# Fitting an antibody Fv to a Paenibacillus YozE family protein

Target, a YozE family protein from Paenibacillus: MNRYSRSLVVDGVEIPWTFKIWLSNFKKAELPIGSLAVDILRDKNFPDNDSFNEIFEYLQSQTNDPDILETFKLVWNFYQAST

Starting antibody Fv: VH: EVQLVESGGGLVQPGGSLRLSCAASGFTLGDAYMDWVRQAPGKGLEWVADVNILTDTTIYNQRFKGRFTLSVDRSKNTLYLQMNSLRAEDTAVYYCARARFITKSFDYWGQGTLVTVSS VL: DIQMTQSPSSLSASVGDRVTITCKASQDIKKFLAWYQQKPGKAPKLLIYSATNLETGVPSRFSGSGSGTDFTLTISSLQPEDFATYYCQQTYTTPRTFGQGTKVEIK

Backbone model:
Amino acid sequence: MNRYSRSLVVDGVEIPWTFKIWLSNFKKAELPIGSLAVDILRDKNFPDNDSFNEIFEYLQSQTNDPDILETFKLVWNFYQAST
Amino acid sequence: EVQLVESGGGLVQPGGSLRLSCAASGFTLGDAYMDWVRQAPGKGLEWVADVNILTDTTIYNQRFKGRFTLSVDRSKNTLYLQMNSLRAEDTAVYYCARARFITKSFDYWGQGTLVTVSS
Amino acid sequence: DIQMTQSPSSLSASVGDRVTITCKASQDIKKFLAWYQQKPGKAPKLLIYSATNLETGVPSRFSGSGSGTDFTLTISSLQPEDFATYYCQQTYTTPRTFGQGTKVEIK
Repeated sequence: MNRYSRSLVVDGVEIPWTFKIWLSNFKKAELPIGSLAVDILRDKNFPDNDSFNEIFEYLQSQTNDPDILETFKLVWNFYQAST
Repeated sequence: EVQLVESGGGLVQPGGSLRLSCAASGFTLGDAYMDWVRQAPGKGLEWVADVNILTDTTIYNQRFKGRFTLSVDRSKNTLYLQMNSLRAEDTAVYYCARARFITKSFDYWGQGTLVTVSS
Repeated sequence: DIQMTQSPSSLSASVGDRVTITCKASQDIKKFLAWYQQKPGKAPKLLIYSATNLETGVPSRFSGSGSGTDFTLTISSLQPEDFATYYCQQTYTTPRTFGQGTKVEIK
């Protein structure tokens, strides 16, 4: 099924392509994905892996806001579709 | 660097009005929740209102019902608090604060601006 | 509204002491609690978010614990710069509410 970690080749160097690396490209967006990105990338305790379940469980420990949780799910689906 | 600078505080008579400003730099207001928090002299912190900048949704502490209005000017990257029908008990330092999108904790605060309501 | 009650209201301590401040919520707020430090004439500074997570740049002598209704801020070895007033704040729901504060003074 879907892999949760991938790699990208830039100038002949293979770099791990994970959710957080992908998300870093959206830090400046004036959309929910941008706000999510800034917070996630600033949080040193946010999981570095590519496991939806581990990341979602961590996020649920940080917020009970259904809009934030749904935003994350939409962003994750976009991540999966774009890679 | 993220900075929040409040202004517009001063002396005002009971029943008067005052508009506070909070100029943001180092980030665009669209990235966060923005809040007003006040502190009466020698007292604790009291939450006034917040705005979700992305949805333009404002929530007020009911204690200030109808007297205070929060607004945003995105072109000036500035948050405002319009305070009407001021009372002596509204005397406080008013802080603006940035709340994190996920946790809603206040990670940046301005220096505050003093409002004194006195006859 | 969720009431946040801090204990003690004030305490006196010496440099090197272990200091414990408690915060009690009037209902279950899970781990959605922040701790702030405020020095006289200054704005509050975030120390702990989500009950236990240390904010970037905050010394490791600060720690938070608890969930549900009972929360604790601990300073393992008090330093001269730690004399301040400490506030808890629930981030569970609106209106956002703060504890009344705990003033930590030099003994």

The site spans helical residues from Pro32 to Arg42 and from Tyr58 to Gln62, along with Ile68 and the loops at Lys27–Leu31, Lys44–Asn45 and Thr63–Asp65. In the starting design, CDR-H3 lies across its middle, CDR-H1 and CDR-H2 sit near Glu30, and VL covers the area around Gln62.

All structures and outcomes here are computed predictions, and none comes from an assay. Binder residues carry a VH or VL label, and unlabelled residues belong to the target. Numbering is sequential along each chain. Each step is compared with the working design, the best one so far.

## Step 1: VL T56D + Y92L

Q: What follows from an acid in CDR-L2 and a leucine in CDR-L3?

A: Predicted affinity holds steady, and neither substitution is kept. VL Thr56 only grazes Arg42, whereas the aspartate forms a salt bridge with Lys44. The leucine loses the backbone hydrogen bond from VL Tyr92 to Asn64. These effects may cancel, or both may be minor.

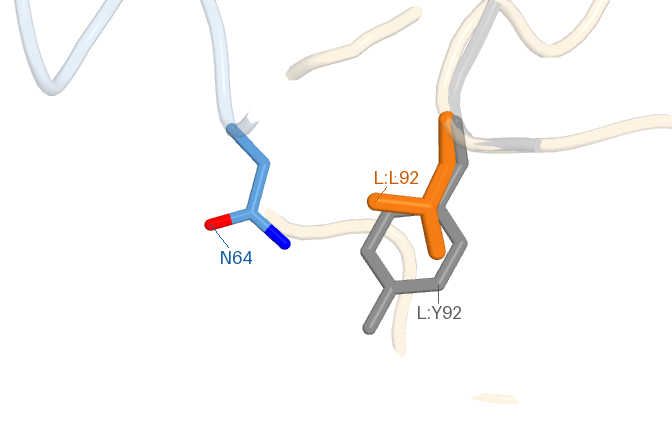
VL Y92L near Asn64, with the old side chain gray, the new one orange and target residues blue. Each close-up shows one of several predicted models, with close polar atoms joined by dashes; the text follows the consensus of the predictions, so the two can differ.

## Step 2: VL T56S

Q: Does a smaller side chain matter here?

A: Predicted affinity is about the same, so the threonine stays. Serine makes no lasting target contact, suggesting that the faint touch on Arg42 contributes little.

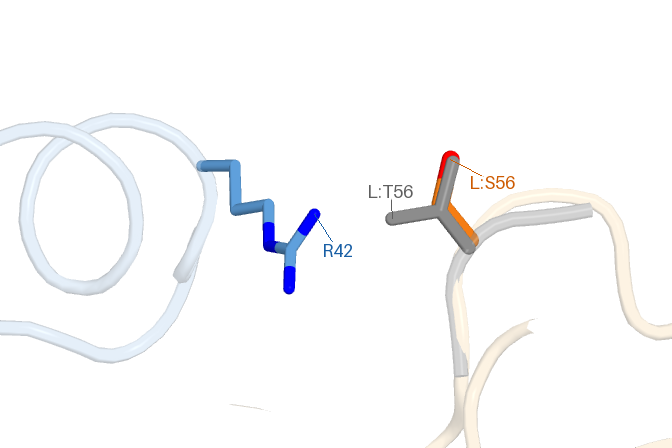
VL T56S beside Arg42.

## Step 3: VH L54P + F101Y

Q: How do a proline in CDR-H2 and an added hydroxyl in CDR-H3 fare?

A: The pair leaves predicted affinity level and is not adopted. VH Pro54 keeps the leucine's contact with Leu31 but loses Pro32. VH Tyr101 reaches Pro32 while retaining the phenylalanine's contacts with Ser35, Leu36, Asp39 and Ile68. Elsewhere, VL Asn53 meets Asn45, and the salt bridge from VH Lys104 to Asp65 disappears.

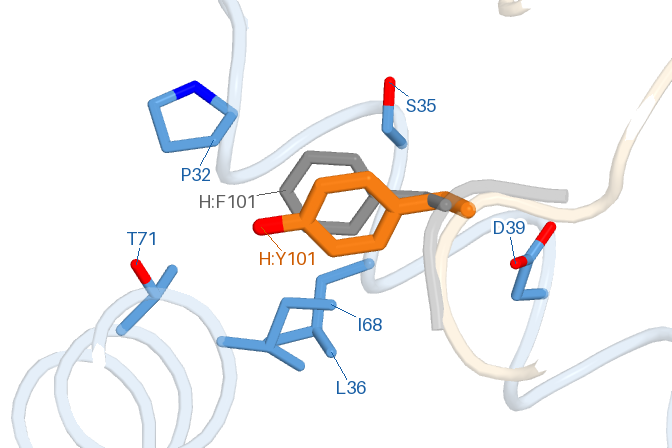
VH F101Y among Pro32, Ser35, Leu36, Asp39, Ile68 and Thr71.

## Step 4: VH R100Y

Q: What happens when this CDR-H3 arginine becomes a tyrosine?

A: Predicted affinity rises, and R100Y enters the working design. VH Arg100 places a positive charge close to Arg42, while the neutral ring rests against both Arg42 and Asp39. Relief of repulsion and added packing probably both help. VH Thr103 also gains contact with Gln62, and VL Tyr49 and VL Asn53 with Asn45, although VH Asp31 loses its backbone hydrogen bond to Ser35.

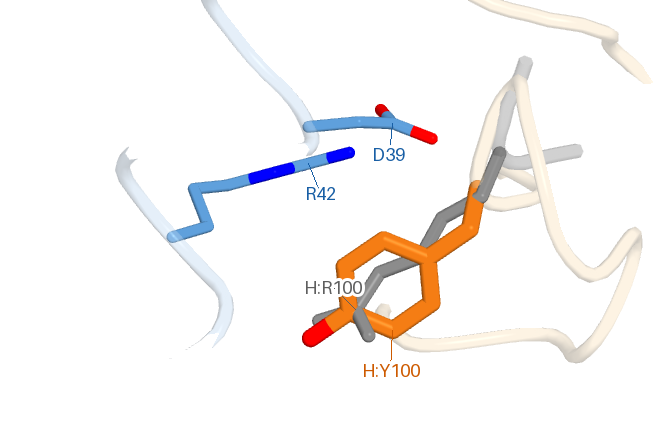
VH R100Y with Asp39 and Arg42.

## Step 5: VH D31N + VL F32M + VL N53R

Q: What do these substitutions in CDR-H1, CDR-L1 and CDR-L2 do together?

A: Predicted affinity falls, and the set is dropped. Where the aspartate makes only faint contact, VH Asn31 hydrogen-bonds to Ser35 and the Ala29 backbone. VL Met32 covers Gln62, Thr63 and Asn64, as the phenylalanine does. VL Arg53, however, lacks the asparagine's hydrogen bonds to Tyr58 and Gln62. VH Ile102 also loses touch with Gln62, and VL Tyr92 loses its bond to Asn64. A looser hold around Gln62 is a plausible cause, though no substitution is isolated.

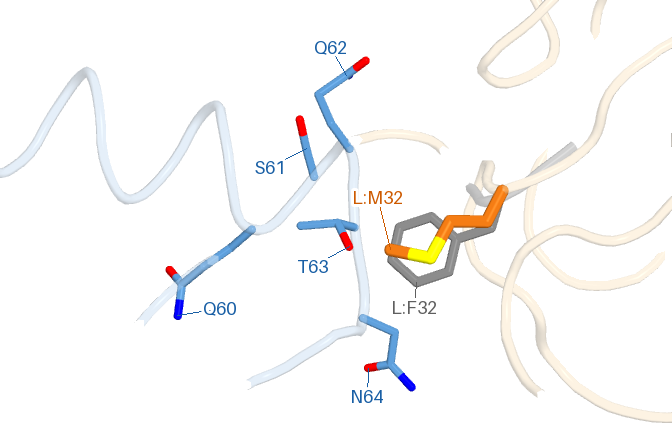
VL F32M alongside Gln60, Ser61, Gln62, Thr63 and Asn64.

## Step 6: VL S50A + N53K

Q: How does CDR-L2 respond to an alanine and a lysine?

A: There is a steep fall in predicted affinity, so both are discarded. VL Ser50 and VL Asn53 each hydrogen-bond to Gln62, the asparagine also to Tyr58. Alanine has no hydroxyl to offer, and lysine retains only the contact with Asn45. Contacts with Leu31 and Asn64 weaken too. Together with step 5, this suggests that the Gln62 amide prefers short, polar partners.

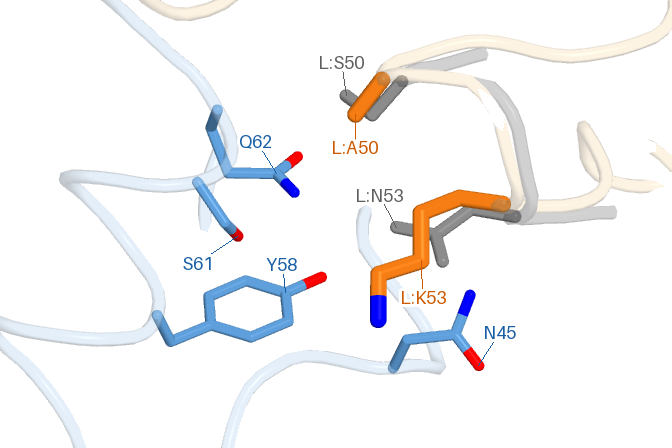
VL S50A + N53K with Asn45, Tyr58, Ser61 and Gln62.

## Step 7: VH D31N + L54P

Q: What comes of pairing these previously tried substitutions?

A: Predicted affinity rises, and both join the working design. VH Asp31 merely brushes Ser35 and Val38. The asparagine hydrogen-bonds to the backbone of Lys27 and Ala29, lies against Gly34 and bonds through its own backbone to Ser35. Its amide can donate hydrogen bonds to carbonyls, which a charged aspartate cannot. VH Pro54 again touches Leu31 without Pro32.

Glu30 gains a hydrogen bond from VH Thr28 and a salt bridge from VH Arg74, while the links to Asp65 and Tyr58 lapse. The contacts point toward the asparagine, but neither substitution is tested alone.

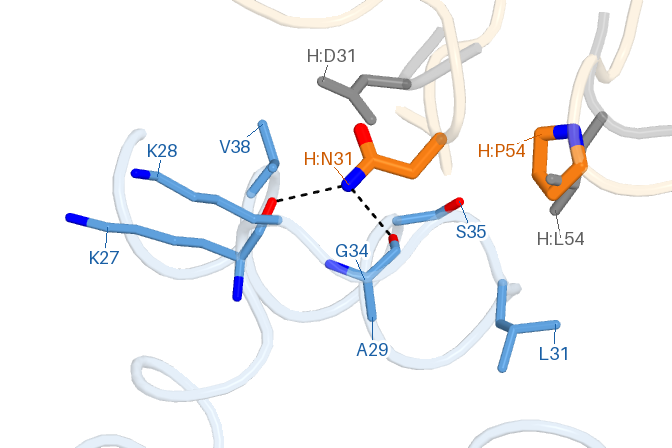
VH D31N + L54P with Lys27, Lys28, Ala29, Leu31, Gly34, Ser35 and Val38.

## Step 8: VH F101Q + VH T103L + VL F32Q

Q: What if two rings become glutamines and a threonine becomes leucine?

A: Predicted affinity falls sharply, and none is retained. VH Gln101 hydrogen-bonds to Ser35 but gives up the ring's contact with Leu36. VH Leu103 touches Gln62 as before, and VL Gln32 no longer reaches Asn64. VH Tyr100 and VH Ile102 also lose hydrogen bonds, to Arg42 and Thr63 respectively. Flexible amides may fill these spaces less well than rings, although the blame cannot be divided.

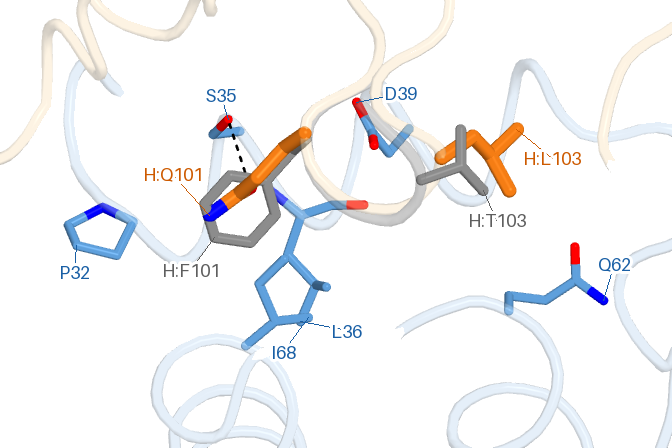
VH F101Q + T103L with Pro32, Ser35, Leu36, Asp39, Gln62 and Ile68.

## Step 9: VL Y92N

Q: How does a small amide compare with the ring beside Asn64?

A: No real change in predicted affinity appears, and the tyrosine remains. Asparagine gives up the packing and backbone hydrogen bond to Asn64, and VH Ile102 loses its bond to Thr63. Either these interactions are modest, or a new contact between VH Pro54 and Pro32 compensates.

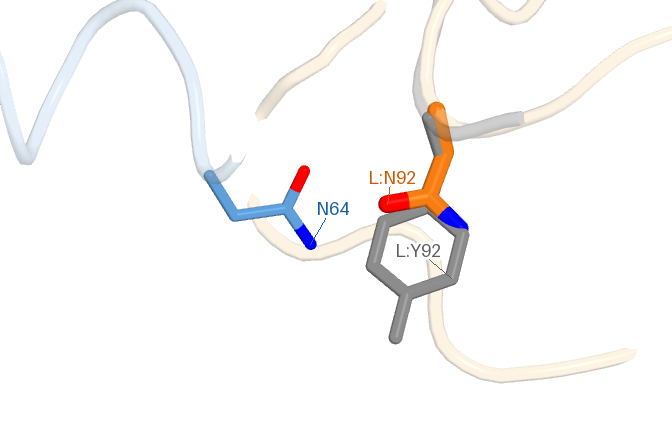
VL Y92N next to Asn64.

## Step 10: VH R98Y + VH F101Y + VL Y49S

Q: What is the effect of two CDR-H3 tyrosines and a framework serine?

A: Predicted affinity rises, so all three are carried forward. VH Tyr98 keeps the arginine's contact with Arg42 without the like charge, echoing step 4. VH Tyr101 holds Ser35, Asp39 and Ile68 but not Leu36. VL Ser49 abandons the tyrosine's hydrogen bonds to Asp43 and Asn45. Meanwhile, VH Thr28 trades its hydrogen bond to Glu30 for packing against Lys28 and Glu30. Charge relief is the likeliest explanation, but it is not isolated.

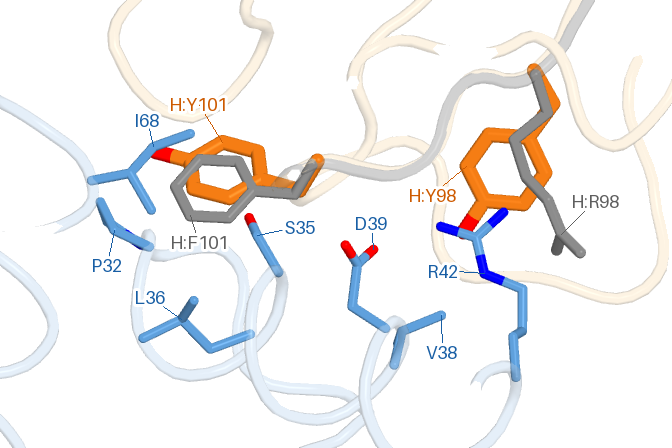
VH R98Y + F101Y with Pro32, Ser35, Leu36, Val38, Asp39, Arg42 and Ile68.

## Step 11: VH G30K + VH I102F + VL E55P

Q: How does the interface take a lysine, a phenylalanine and a proline?

A: Predicted affinity falls a long way, and the working design stands. VH Gly30 and VL Glu55 have only marginal contacts, whereas VH Ile102 nestles among Leu36, Asp39, Leu59, Gln62 and Thr63. The variant cannot be placed reliably on the target, so its contacts are unknown. A ring may overfill that pocket, but losing glycine or adding proline could also distort a loop.

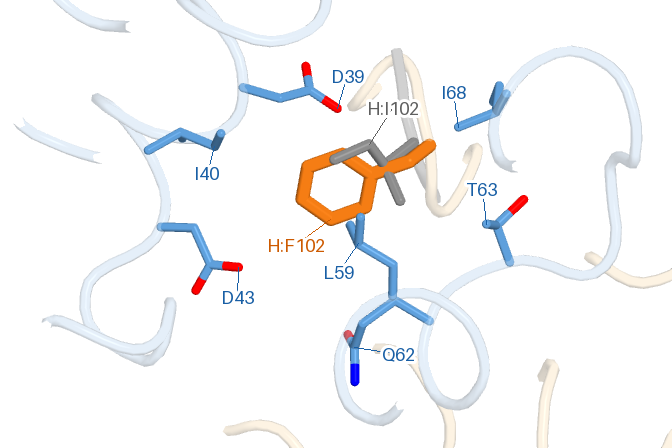
VH I102F with Asp39, Ile40, Asp43, Leu59, Gln62, Thr63 and Ile68.

## Step 12: VH Y101G

Q: What does removing this side chain do?

A: It causes a large fall in predicted affinity, and the tyrosine is kept. Packing against Ser35 and Ile68 largely vanishes, along with the backbone hydrogen bond to Asp39. The ring probably both fills space and steadies the loop, a role that either phenylalanine or tyrosine appears able to play.

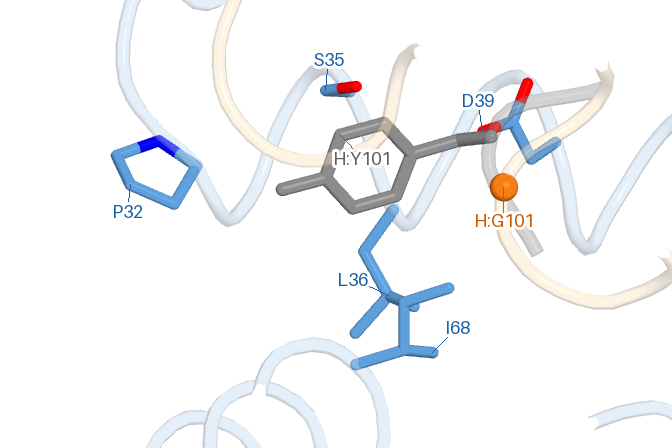
VH Y101G with Pro32, Ser35, Leu36, Asp39 and Ile68.

## Step 13: VH A99D

Q: What results from an acid at this CDR-H3 position?

A: Predicted affinity falls heavily, so the alanine stays. Both residues bond to Arg42 through their backbone, and the aspartate adds no salt bridge. CDR-H1 loses some packing on Lys28 and Glu30, while VL Tyr92 regains its bond to Asn64. These shifts hardly explain so large a loss. The carboxylate may disturb the loop from within.

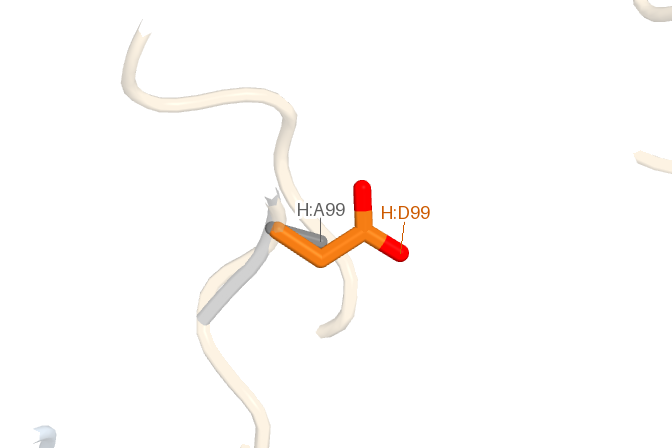
VH A99D, with no target residue near enough to be drawn.

## Step 14: VL Y92N

Q: How does this substitution behave in the current working design?

A: Once more predicted affinity is essentially unchanged, and it is not adopted. A hydrogen bond to Asn64 replaces the ring's packing, while VH Thr103 loses contact with Gln62.

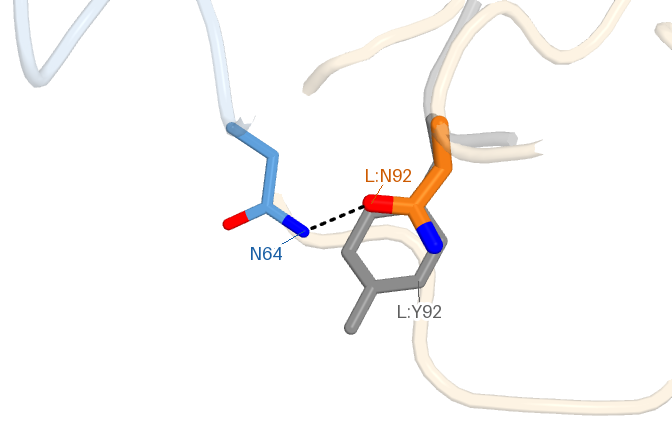
VL Y92N and the target's Asn64.

## Step 15: VL Y92F

Q: Does the tyrosine's hydroxyl matter?

A: Predicted affinity stays level, leaving the working design as it is. Phenylalanine rests against Asn64 just as tyrosine does, so the hydroxyl seems dispensable.

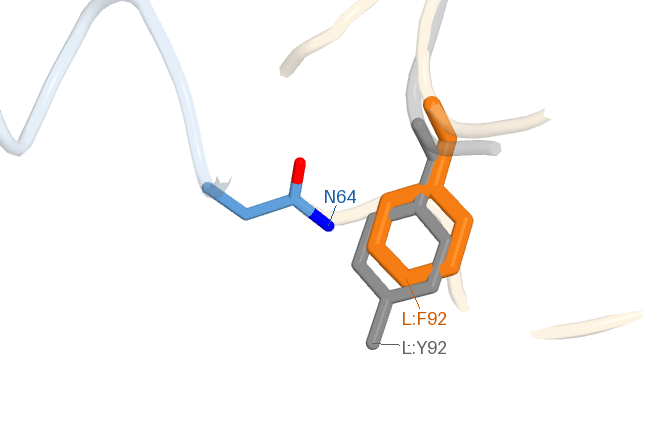
VL Y92F beside Asn64.

## The final design

The best design comes from step 10 and carries VH D31N + L54P + R98Y + R100Y + F101Y and VL Y49S. Its predicted affinity is far above that of the start, and its interface is modelled with confidence.

Final sequence: VH: EVQLVESGGGLVQPGGSLRLSCAASGFTLGNAYMDWVRQAPGKGLEWVADVNIPTDTTIYNQRFKGRFTLSVDRSKNTLYLQMNSLRAEDTAVYYCAYAYYITKSFDYWGQGTLVTVSS VL: DIQMTQSPSSLSASVGDRVTITCKASQDIKKFLAWYQQKPGKAPKLLISSATNLETGVPSRFSGSGSGTDFTLTISSLQPEDFATYYCQQTYTTPRTFGQGTKVEIK

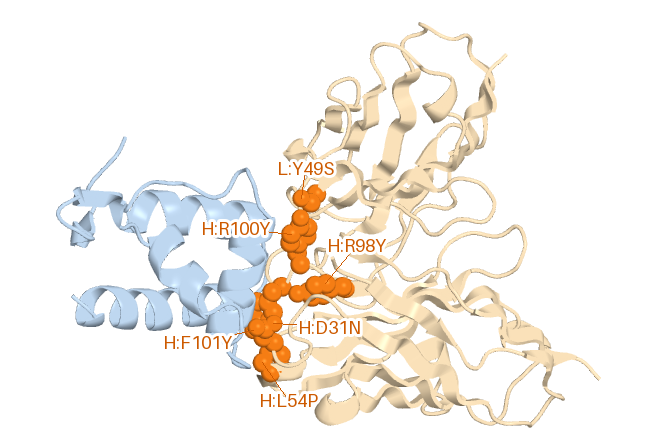
The final complex, with the target pale blue, the binder pale orange and side chains that differ from the start as orange spheres.

## What this target wants

The predictions favor an interface centred on CDR-H3. Arg42 suits neutral aromatic neighbours, most clearly at VH 100 and probably at VH 98, with VH Asp107 supplying a salt bridge. The favored designs keep a small residue at VH 99, a ring at VH 101 against Ser35 and Ile68, and isoleucine at VH 102 between Leu36 and Leu59.

Around this core, they favor hydrogen-bonding side chains: VH Asn31 for the backbone of Lys27 and Ala29, and VL Ser50 and VL Asn53 for Gln62. VL 56 and VL 92 appear tolerant.

The predictions argue against positive charge beside Arg42, aspartate at VH 99 and glycine at VH 101. Long basic residues at VL 53, glutamines replacing interface rings and extra bulk at VH 102 are also suspect, though each is seen only alongside other substitutions.